Editing a minibinder against a Paenibacillus nucleotidyltransferase domain-containing protein

The binder covers a largely hydrophobic surface where a helix of the target lies beside its strands, with polar and charged residues around the rim. The target is a nucleotidyltransferase domain-containing protein from Paenibacillus, possibly one domain of it, and the binder is a helical protein of 90 residues.

Target sequence: MQNIFEVAHTLVNHVRANFPEDIALIAYYGSYAQGTAAKRSDLDFFFIPATSDGYRASLQFVLEDISFDFWPISWERAERMAAFEEPQTTIIANCEILYVRSDEDCARFLKLRETTLQMSR

Starting binder: HSSSSKLIKVVLFFLFFQELMNALKEQGNDEGYEEAERMYEVFQEIVEDENDDDFSDEKIKEFAELLKDFLKKYGLDDDRFEEMLEEIEQ

Structure prediction before any mutation:
Amino acid sequence: MQNIFEVAHTLVNHVRANFPEDIALIAYYGSYAQGTAAKRSDLDFFFIPATSDGYRASLQFVLEDISFDFWPISWERAERMAAFEEPQTTIIANCEILYVRSDEDCARFLKLRETTLQMSR
Amino acid sequence: HSSSSKLIKVVLFFLFFQELMNALKEQGNDEGYEEAERMYEVFQEIVEDENDDDFSDEKIKEFAELLKDFLKKYGLDDDRFEEMLEEIEQ
């Protein structure tokens, strides 16, 4: 079993130090967020870039058949996902938030989540 | 060694590369930046190789030593980067 909280802490510290204005939110999803993770489960993180420079924080690799993803979802894409205009709406509904840049960013995301949860039938 | 110990070290290396390339860009050091990109690509190839024997604690130490030399070459061997490499080698 991977220690996703140690990885999460490392990613958040990196973003605070190197992208303090450029990333609005970090979250994780998938089996770790659902409490169903197994020994070889993938590590699935996303972030919402606040600037074009924030996209440089993106990181993806495979190690020993475990996929690690730390990938950007723009505000515009998150809005489309919440409105069921793109696939994978469950990422918005079911993720665990690890970091927010500001209270305003947090409130914006939680509003999207409320919409998806109310409409996810 | 558990797979979670290896995973966090790999994450720390990739984050080190992001921070290193940012610092080289701030210096306007195009040569150093291109060299760091090549090292990043080599590191990623080794990490993603399906042969488990190719990525080990010994390889981690070898990469950390290469990065220490790289830091000295470009005058970036300050406390920030040194502390990151110490964490990786634990």
């Amino acid at each position: 079993m991977q220690n996703i909280f140690e990885v999460a802490h490392t990613l958040v510290n990196h973003v605070r130090a190197n992208f303090p204005e450029d990333i609005a939110l970090i979250a994780y999803y998938g089996s770790y967020a659902q409490g169903t993770a197994a020994k070889r489960s993938d590590l699935d993180f996303f972030f919402i870039p606040a600037t074009s420079d924030g996209y440089r924080a993106s990181l993806q690799f495979v190690l020993e058949d475990i996929s690690f993803d730390f990938w950007p979802i723009s505000w515009e894409r998150a809005e489309r996902m919440a409105a069921f205009e793109e696939p994978q709406t469950t990422i918005i509904a079911n993720c665990e938030i690890l970091y927010v840049r500001s209270d305003e960013d947090c409130a914006r995301f939680l509003k999207l989540r409320e919409t998806t949860l109310q409409m996810s039938r | 060694h558990s797979s979670s110990s290896k995973l966090i070290k790999v994450v720390l290396f990739f984050l080190f590369f992001q921070e290193l390339m940012n610092a080289l860009k701030e210096q306007g050091n195009d040569e150093g930046y291109e060299e760091a990109e090549r090292m990043y690509e080599v590191f990623q190839e080794i990490v993603e190789d399906e042969n488990d024997d190719d990525f080990s604690d010994e390889k981690i130490k070898e990469f950390a030593e290469l990065l220490k030399d790289f830091l000295k070459k470009y005058g970036l061997d300050d406390d920030r980067f040194e502390e990151m490499l110490e964490e990786i080698e634990q």

All structures and outcomes here come from computation, and none has been checked by experiment. Each variant makes edits to the best binder so far, the incumbent, and is compared with it. Edits are carried forward only when their variant becomes the incumbent.

Problem. In the binder's first helix, Lys6 rests on target Leu63 and Glu64 and forms a salt bridge with the latter. In the second, Gln44 grazes target Gln60 and Phe61. What follows from alanine in place of Lys6 and tyrosine in place of Gln44?

Solution. The variant is expected to be a much weaker binder. Ala6 has no lasting contact, Tyr44 only brushes target Val62, and the binder shifts, its Leu7 leaving target Gln2, Leu43 and Leu63. The lost salt bridge or the bulky ring could be responsible.

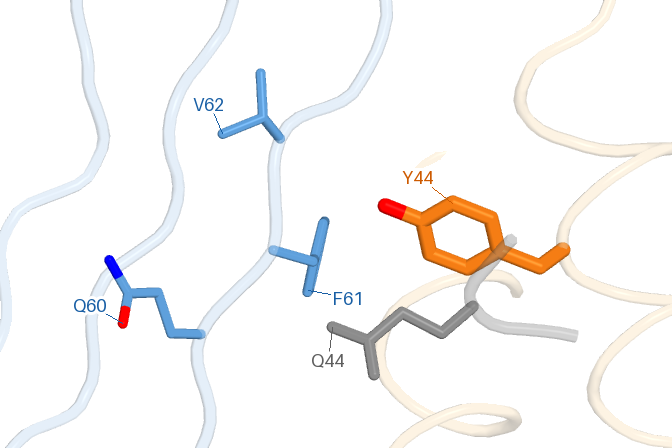
Tyrosine in place of Gln44 near target Gln60, Phe61 and Val62, with the old side chain gray, the new one orange and the target's residues blue. The close-ups each come from a single predicted structure, whose polar contacts are dashed; the text goes by what most predictions agree on, which may be fewer bonds.

Problem. Val47, in the second helix, sits against target Leu63, while loop residue Phe55 has no steady target contact. How does the binder fare with phenylalanine in place of Val47 and glutamate in place of Phe55?

Solution. It is expected to be a weaker binder. Phe47 hardly reaches target Leu63, and Glu55 finds no partner. The ring may fit poorly, or losing Phe55 may unsettle the fold.

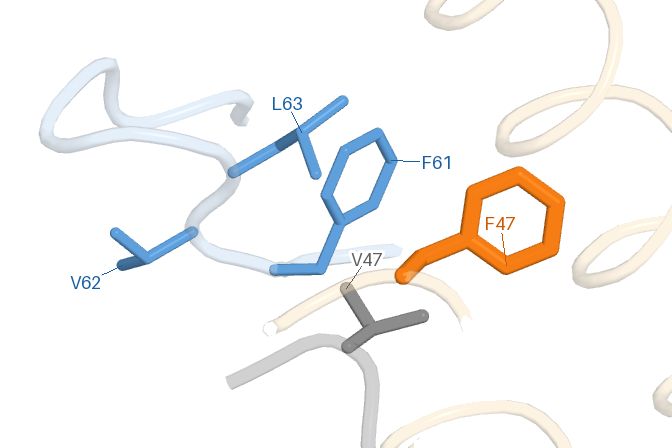
Phenylalanine in place of Val47, beside target Phe61, Val62 and Leu63.

Problem. Ile8, in the first helix, lies on target Glu6, Val7 and Thr10. What do proline in place of Ile8 and tyrosine in place of the noncontacting Phe55 do?

Solution. A much weaker binder is expected. Pro8 keeps target Glu6 and Val7 but loses Thr10, and Tyr55 makes no contact. Proline lacks the backbone hydrogen that helical bonding uses, so it may distort this helix, although the edits are not separated.

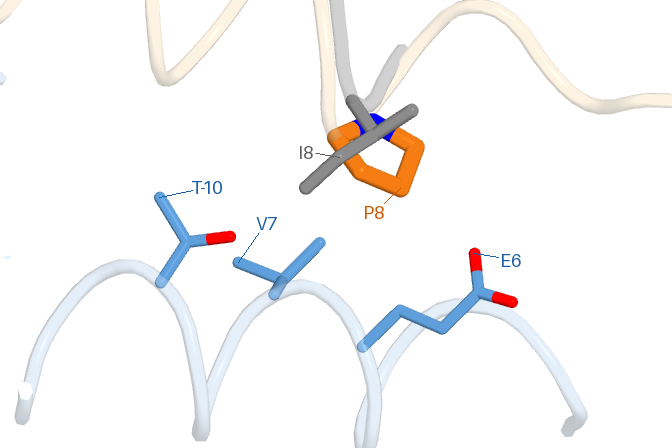
Proline in place of Ile8, with target Glu6, Val7 and Thr10.

Problem. Further along that helix, Leu12 grazes target Thr10, and Glu19 lies against and hydrogen-bonds to target Asn18. What about isoleucine in place of Leu12 and asparagine in place of Glu19?

Solution. The variant is expected to bind about as well, so the starting design stays. Ile12 remains marginal, and Asn19 hydrogen-bonds to target His14 and Asn18. This polar rim seems to accept a neutral partner too.

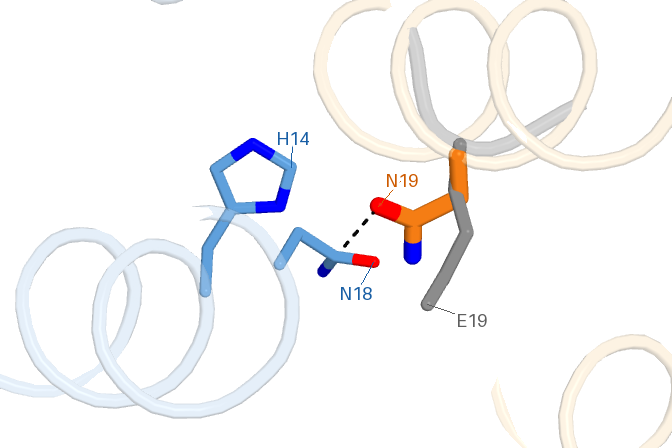
Asparagine in place of Glu19, near target His14 and Asn18.

Problem. Asn22, late in the first helix, hydrogen-bonds to target Arg56, and loop residue Asp52 has no steady contact. What comes of histidine in place of Asn22 and serine in place of Asp52?

Solution. This variant is expected to be a stronger binder and becomes the incumbent. His22 lies against target Arg56, which also gains a salt bridge from binder Glu19, while binder Gln18 loses its hydrogen bond to target His14. A ring offers arginine a broad, flat surface, which may help. Ser52 makes no contact, but removing a negative charge could also matter.

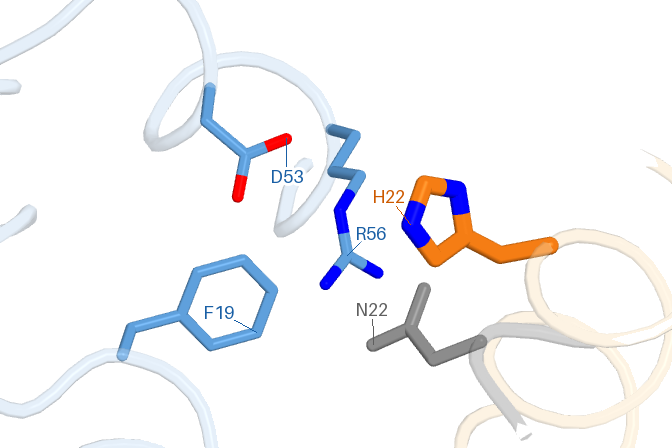
Histidine in place of Asn22, with target Phe19, Asp53 and Arg56.

Problem. Leu7, in the first helix, nestles among target Gln2, Val7, Leu43, Phe61 and Leu63. Gln18 hydrogen-bonds to the backbone of target Ser58. What happens with glutamate in place of both Leu7 and Gln18?

Solution. The result is expected to be a much weaker binder. Glu7 hydrogen-bonds to target Asn3 but keeps only Leu63 of its old neighbors, and Glu18 merely skims target Leu59. A charge probably suits the hydrophobic pocket badly, and glutamate also lacks glutamine's side-chain hydrogen-bond donor.

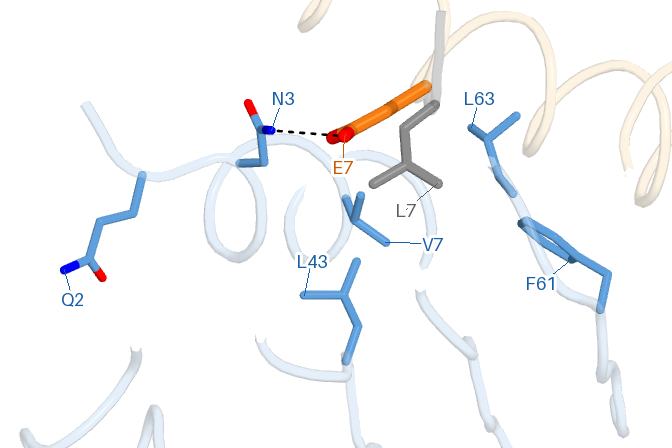
Glutamate in place of Leu7, with target Asn3, Leu43, Phe61 and Leu63 among its surroundings.

Problem. Val11, in the first helix, meets target Phe61 and Phe68, and Arg80, in the fourth, just reaches target Asn18. How do isoleucine in place of Val11 and lysine in place of Arg80 compare?

Solution. The variant is expected to be a stronger binder and takes over as incumbent. Ile11 keeps both rings and adds target Val7, which binder Leu7 gives up. Lys80 hydrogen-bonds to target Asn18. Both the extra carbon in a hydrophobic hollow and the new polar link could contribute.

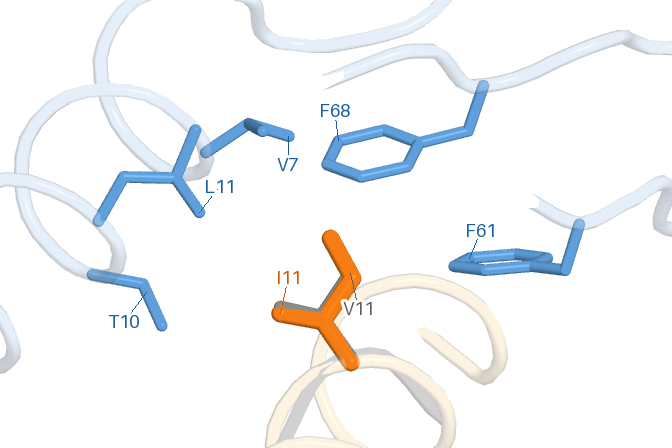
Isoleucine in place of Val11, among target Val7, Thr10, Leu11, Phe61 and Phe68.

Problem. Binder Phe63 and Phe81, in the third and fourth helices, have no steady target contact. What is the effect of glutamine in place of Phe63 and tyrosine in place of Phe81?

Solution. A weaker binder is expected. Neither new residue engages the target, so contacts offer no explanation. More polar side chains might loosen the binder's own core.

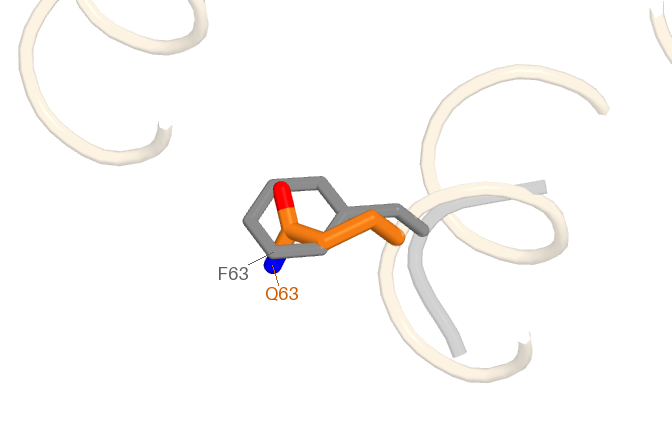
Glutamine in place of binder Phe63, with no target residue close enough to draw.

Problem. Ser4, in the binder's opening loop, hydrogen-bonds to target Glu6, while Ile60, in the third helix, has no contact. What results from threonine in place of Ser4 and arginine in place of Ile60?

Solution. It is expected to be a weaker binder. Thr4 hydrogen-bonds to target Gln2 and the Asn3 backbone, and Arg60 finds no partner. Meanwhile binder Ile8 and Ile11 lose target Val7, and binder Val10 loses target Leu63. The polar gains may not repay the lost hydrophobic packing.

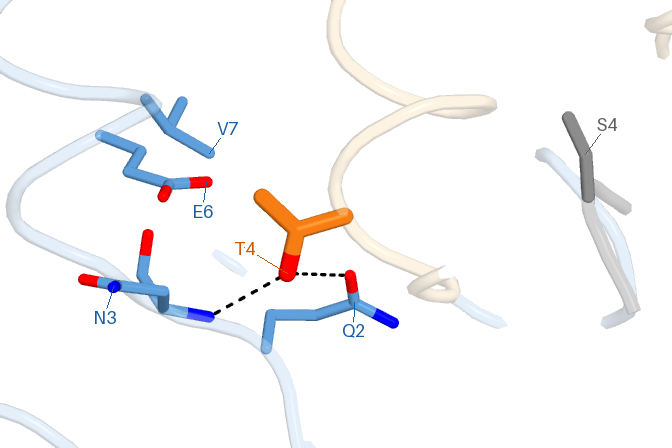
Threonine in place of Ser4 near target Gln2, Asn3, Glu6 and Val7, with the old binder laid onto the new pose.

Problem. Neither Ser5, in the opening loop, nor Phe81 steadily contacts the target. What about lysine in place of Ser5 with tyrosine in place of Phe81?

Solution. Expected binding is about unchanged, and the incumbent stays. Both positions remain free of contact. Tyrosine's tolerance here suggests that Gln63 was the costlier edit in the earlier pairing.

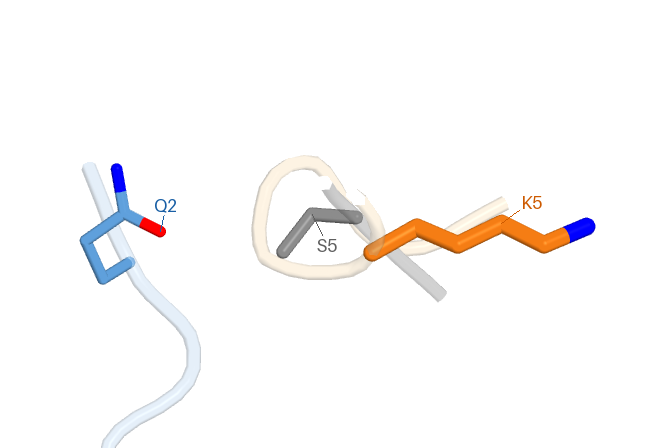
Lysine in place of Ser5, near target Gln2.

Problem. In the second helix, Val47 touches target Leu63, and Glu48 hydrogen-bonds to the backbone of target Val62. What do leucine in place of Val47 and isoleucine in place of Glu48 bring?

Solution. The variant is expected to be an equally good binder, or nearly so, and is set aside. Leu47 preserves the contact with target Leu63, while Ile48 has none. Another aliphatic residue seems to serve at 47, and the hydrogen bond appears dispensable.

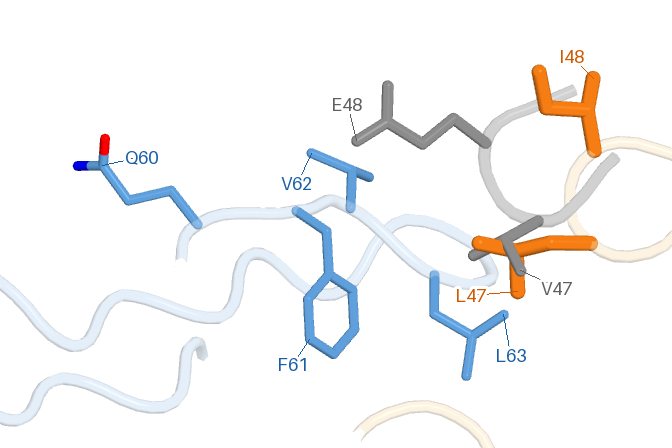
Leucine in place of Val47 and isoleucine in place of Glu48, alongside target Gln60, Phe61, Val62 and Leu63.

Problem. Ser3, in the opening loop, brushes target Glu6, and Glu48 bonds to the target's Val62 backbone. How does the binder fare with threonine in place of Ser3 and proline in place of Glu48?

Solution. This one is expected to be a weaker binder. Both new residues make only glancing contacts, and binder His22 loses a hydrogen bond it has with target Arg56 in the incumbent. Since isoleucine is tolerated at 48, helix strain from proline is a likelier cause than the missing Val62 bond, though Thr3 may contribute.

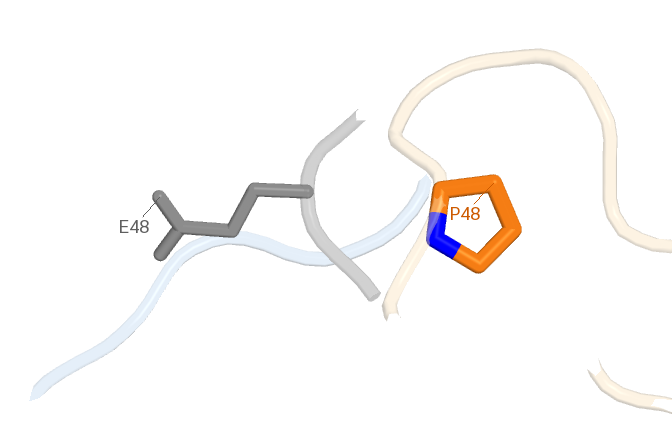
Proline in place of Glu48, with the old binder laid onto the new pose and no target residue close enough to draw.

Problem. Leu7 sits among target Gln2, Leu43, Phe61 and Leu63, and loop residue Glu50 has no contact. What follows from isoleucine in place of Leu7 and lysine in place of Glu50?

Solution. Little change in binding is expected, and the incumbent remains. Ile7 keeps the same neighbors, and Lys50 only grazes target Asp65. The pocket apparently accepts either isomer.

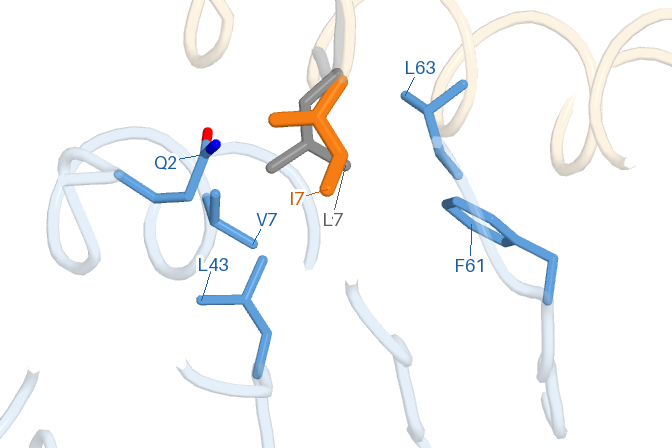
Isoleucine in place of Leu7, among target Gln2, Val7, Leu43, Phe61 and Leu63.

Problem. Phe14, in the first helix, covers target Leu59 and Phe61. What happens with histidine in place of Phe14 and asparagine in place of the noncontacting Glu50?

Solution. The variant is expected to be a comparable binder and is not kept. His14 covers the same two target residues, and Asn50 touches none. A flat ring may matter more here than strong hydrophobicity.

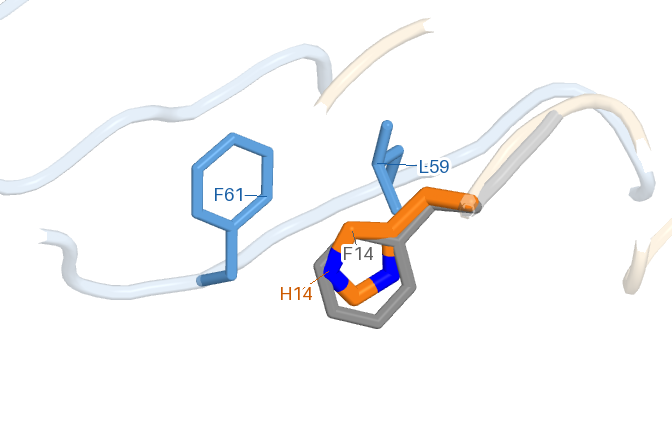
Histidine in place of Phe14, against target Leu59 and Phe61.

Problem. Glu48 bonds to the backbone of target Val62, and loop residue Asn51 has no contact. What comes of glutamine in place of both Glu48 and Asn51?

Solution. Binding is expected to stay about level, so the incumbent holds. Neither glutamine keeps a steady contact, again suggesting that the bond to target Val62 adds little.

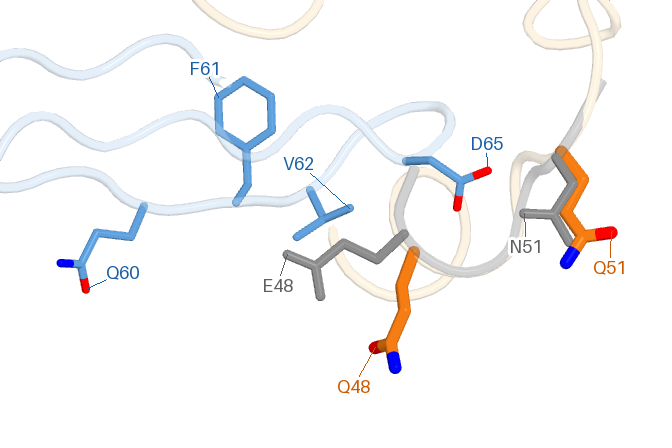
Glutamine in place of Glu48 and Asn51, near target Gln60, Phe61, Val62 and Asp65.

Problem. Leu7 occupies its pocket by target Leu43, Phe61 and Leu63, and Leu12 now rests on target Thr10. What is the effect of phenylalanine in place of Leu7 and alanine in place of Leu12?

Solution. The variant is expected to be a weaker binder. Phe7 keeps leucine's neighbors and adds target Ile66, but Ala12 loses target Thr10 and binder Ile8 loses target Val7. The ring may crowd the pocket, or alanine may leave a gap.

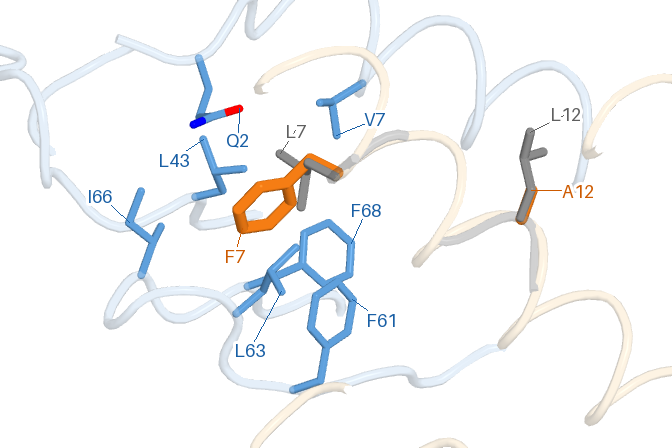
Phenylalanine in place of Leu7 and alanine in place of Leu12, with target Val7, Leu43, Phe61, Leu63 and Ile66 among the residues drawn.

The best design overall carries isoleucine in place of Val11, histidine in place of Asn22, serine in place of Asp52 and lysine in place of Arg80. It is expected to be a stronger binder than the starting design, and its interface is predicted with confidence.

Final binder: HSSSSKLIKVILFFLFFQELMHALKEQGNDEGYEEAERMYEVFQEIVEDENSDDFSDEKIKEFAELLKDFLKKYGLDDDKFEEMLEEIEQ

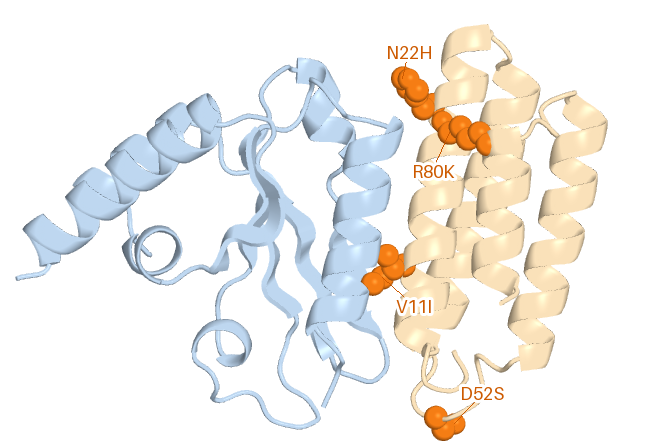
The final complex, with the target pale blue, the binder pale orange and the side chains that differ from the start as orange spheres.

The predictions favor a binder whose first helix carries the interface, laying hydrophobic side chains over target Val7, Leu43, Leu59, Phe61, Leu63 and Phe68. That means leucine or isoleucine at binder position 7, isoleucine at 11, aliphatic residues at 8, 10 and 12, and a ring at 14, supported by valine or leucine at 47 in the second helix.

Around the rim, they favor keeping binder Lys6 by target Glu64 and Gln18 by the target's Ser58 backbone, with histidine at 22 against target Arg56 and polar partners at 19 and 80 for target Asn18. Binder positions 5, 48, 50 and 51 look permissive.

Because the edits come in pairs, individual credit and blame remain inferences. Still, the predictions argue against charge at binder position 7, proline in the contacting helices, large rings at 7, 44 or 47, and polar replacements for binder Phe55, Ile60 and Phe63, which may support the fold without touching the target.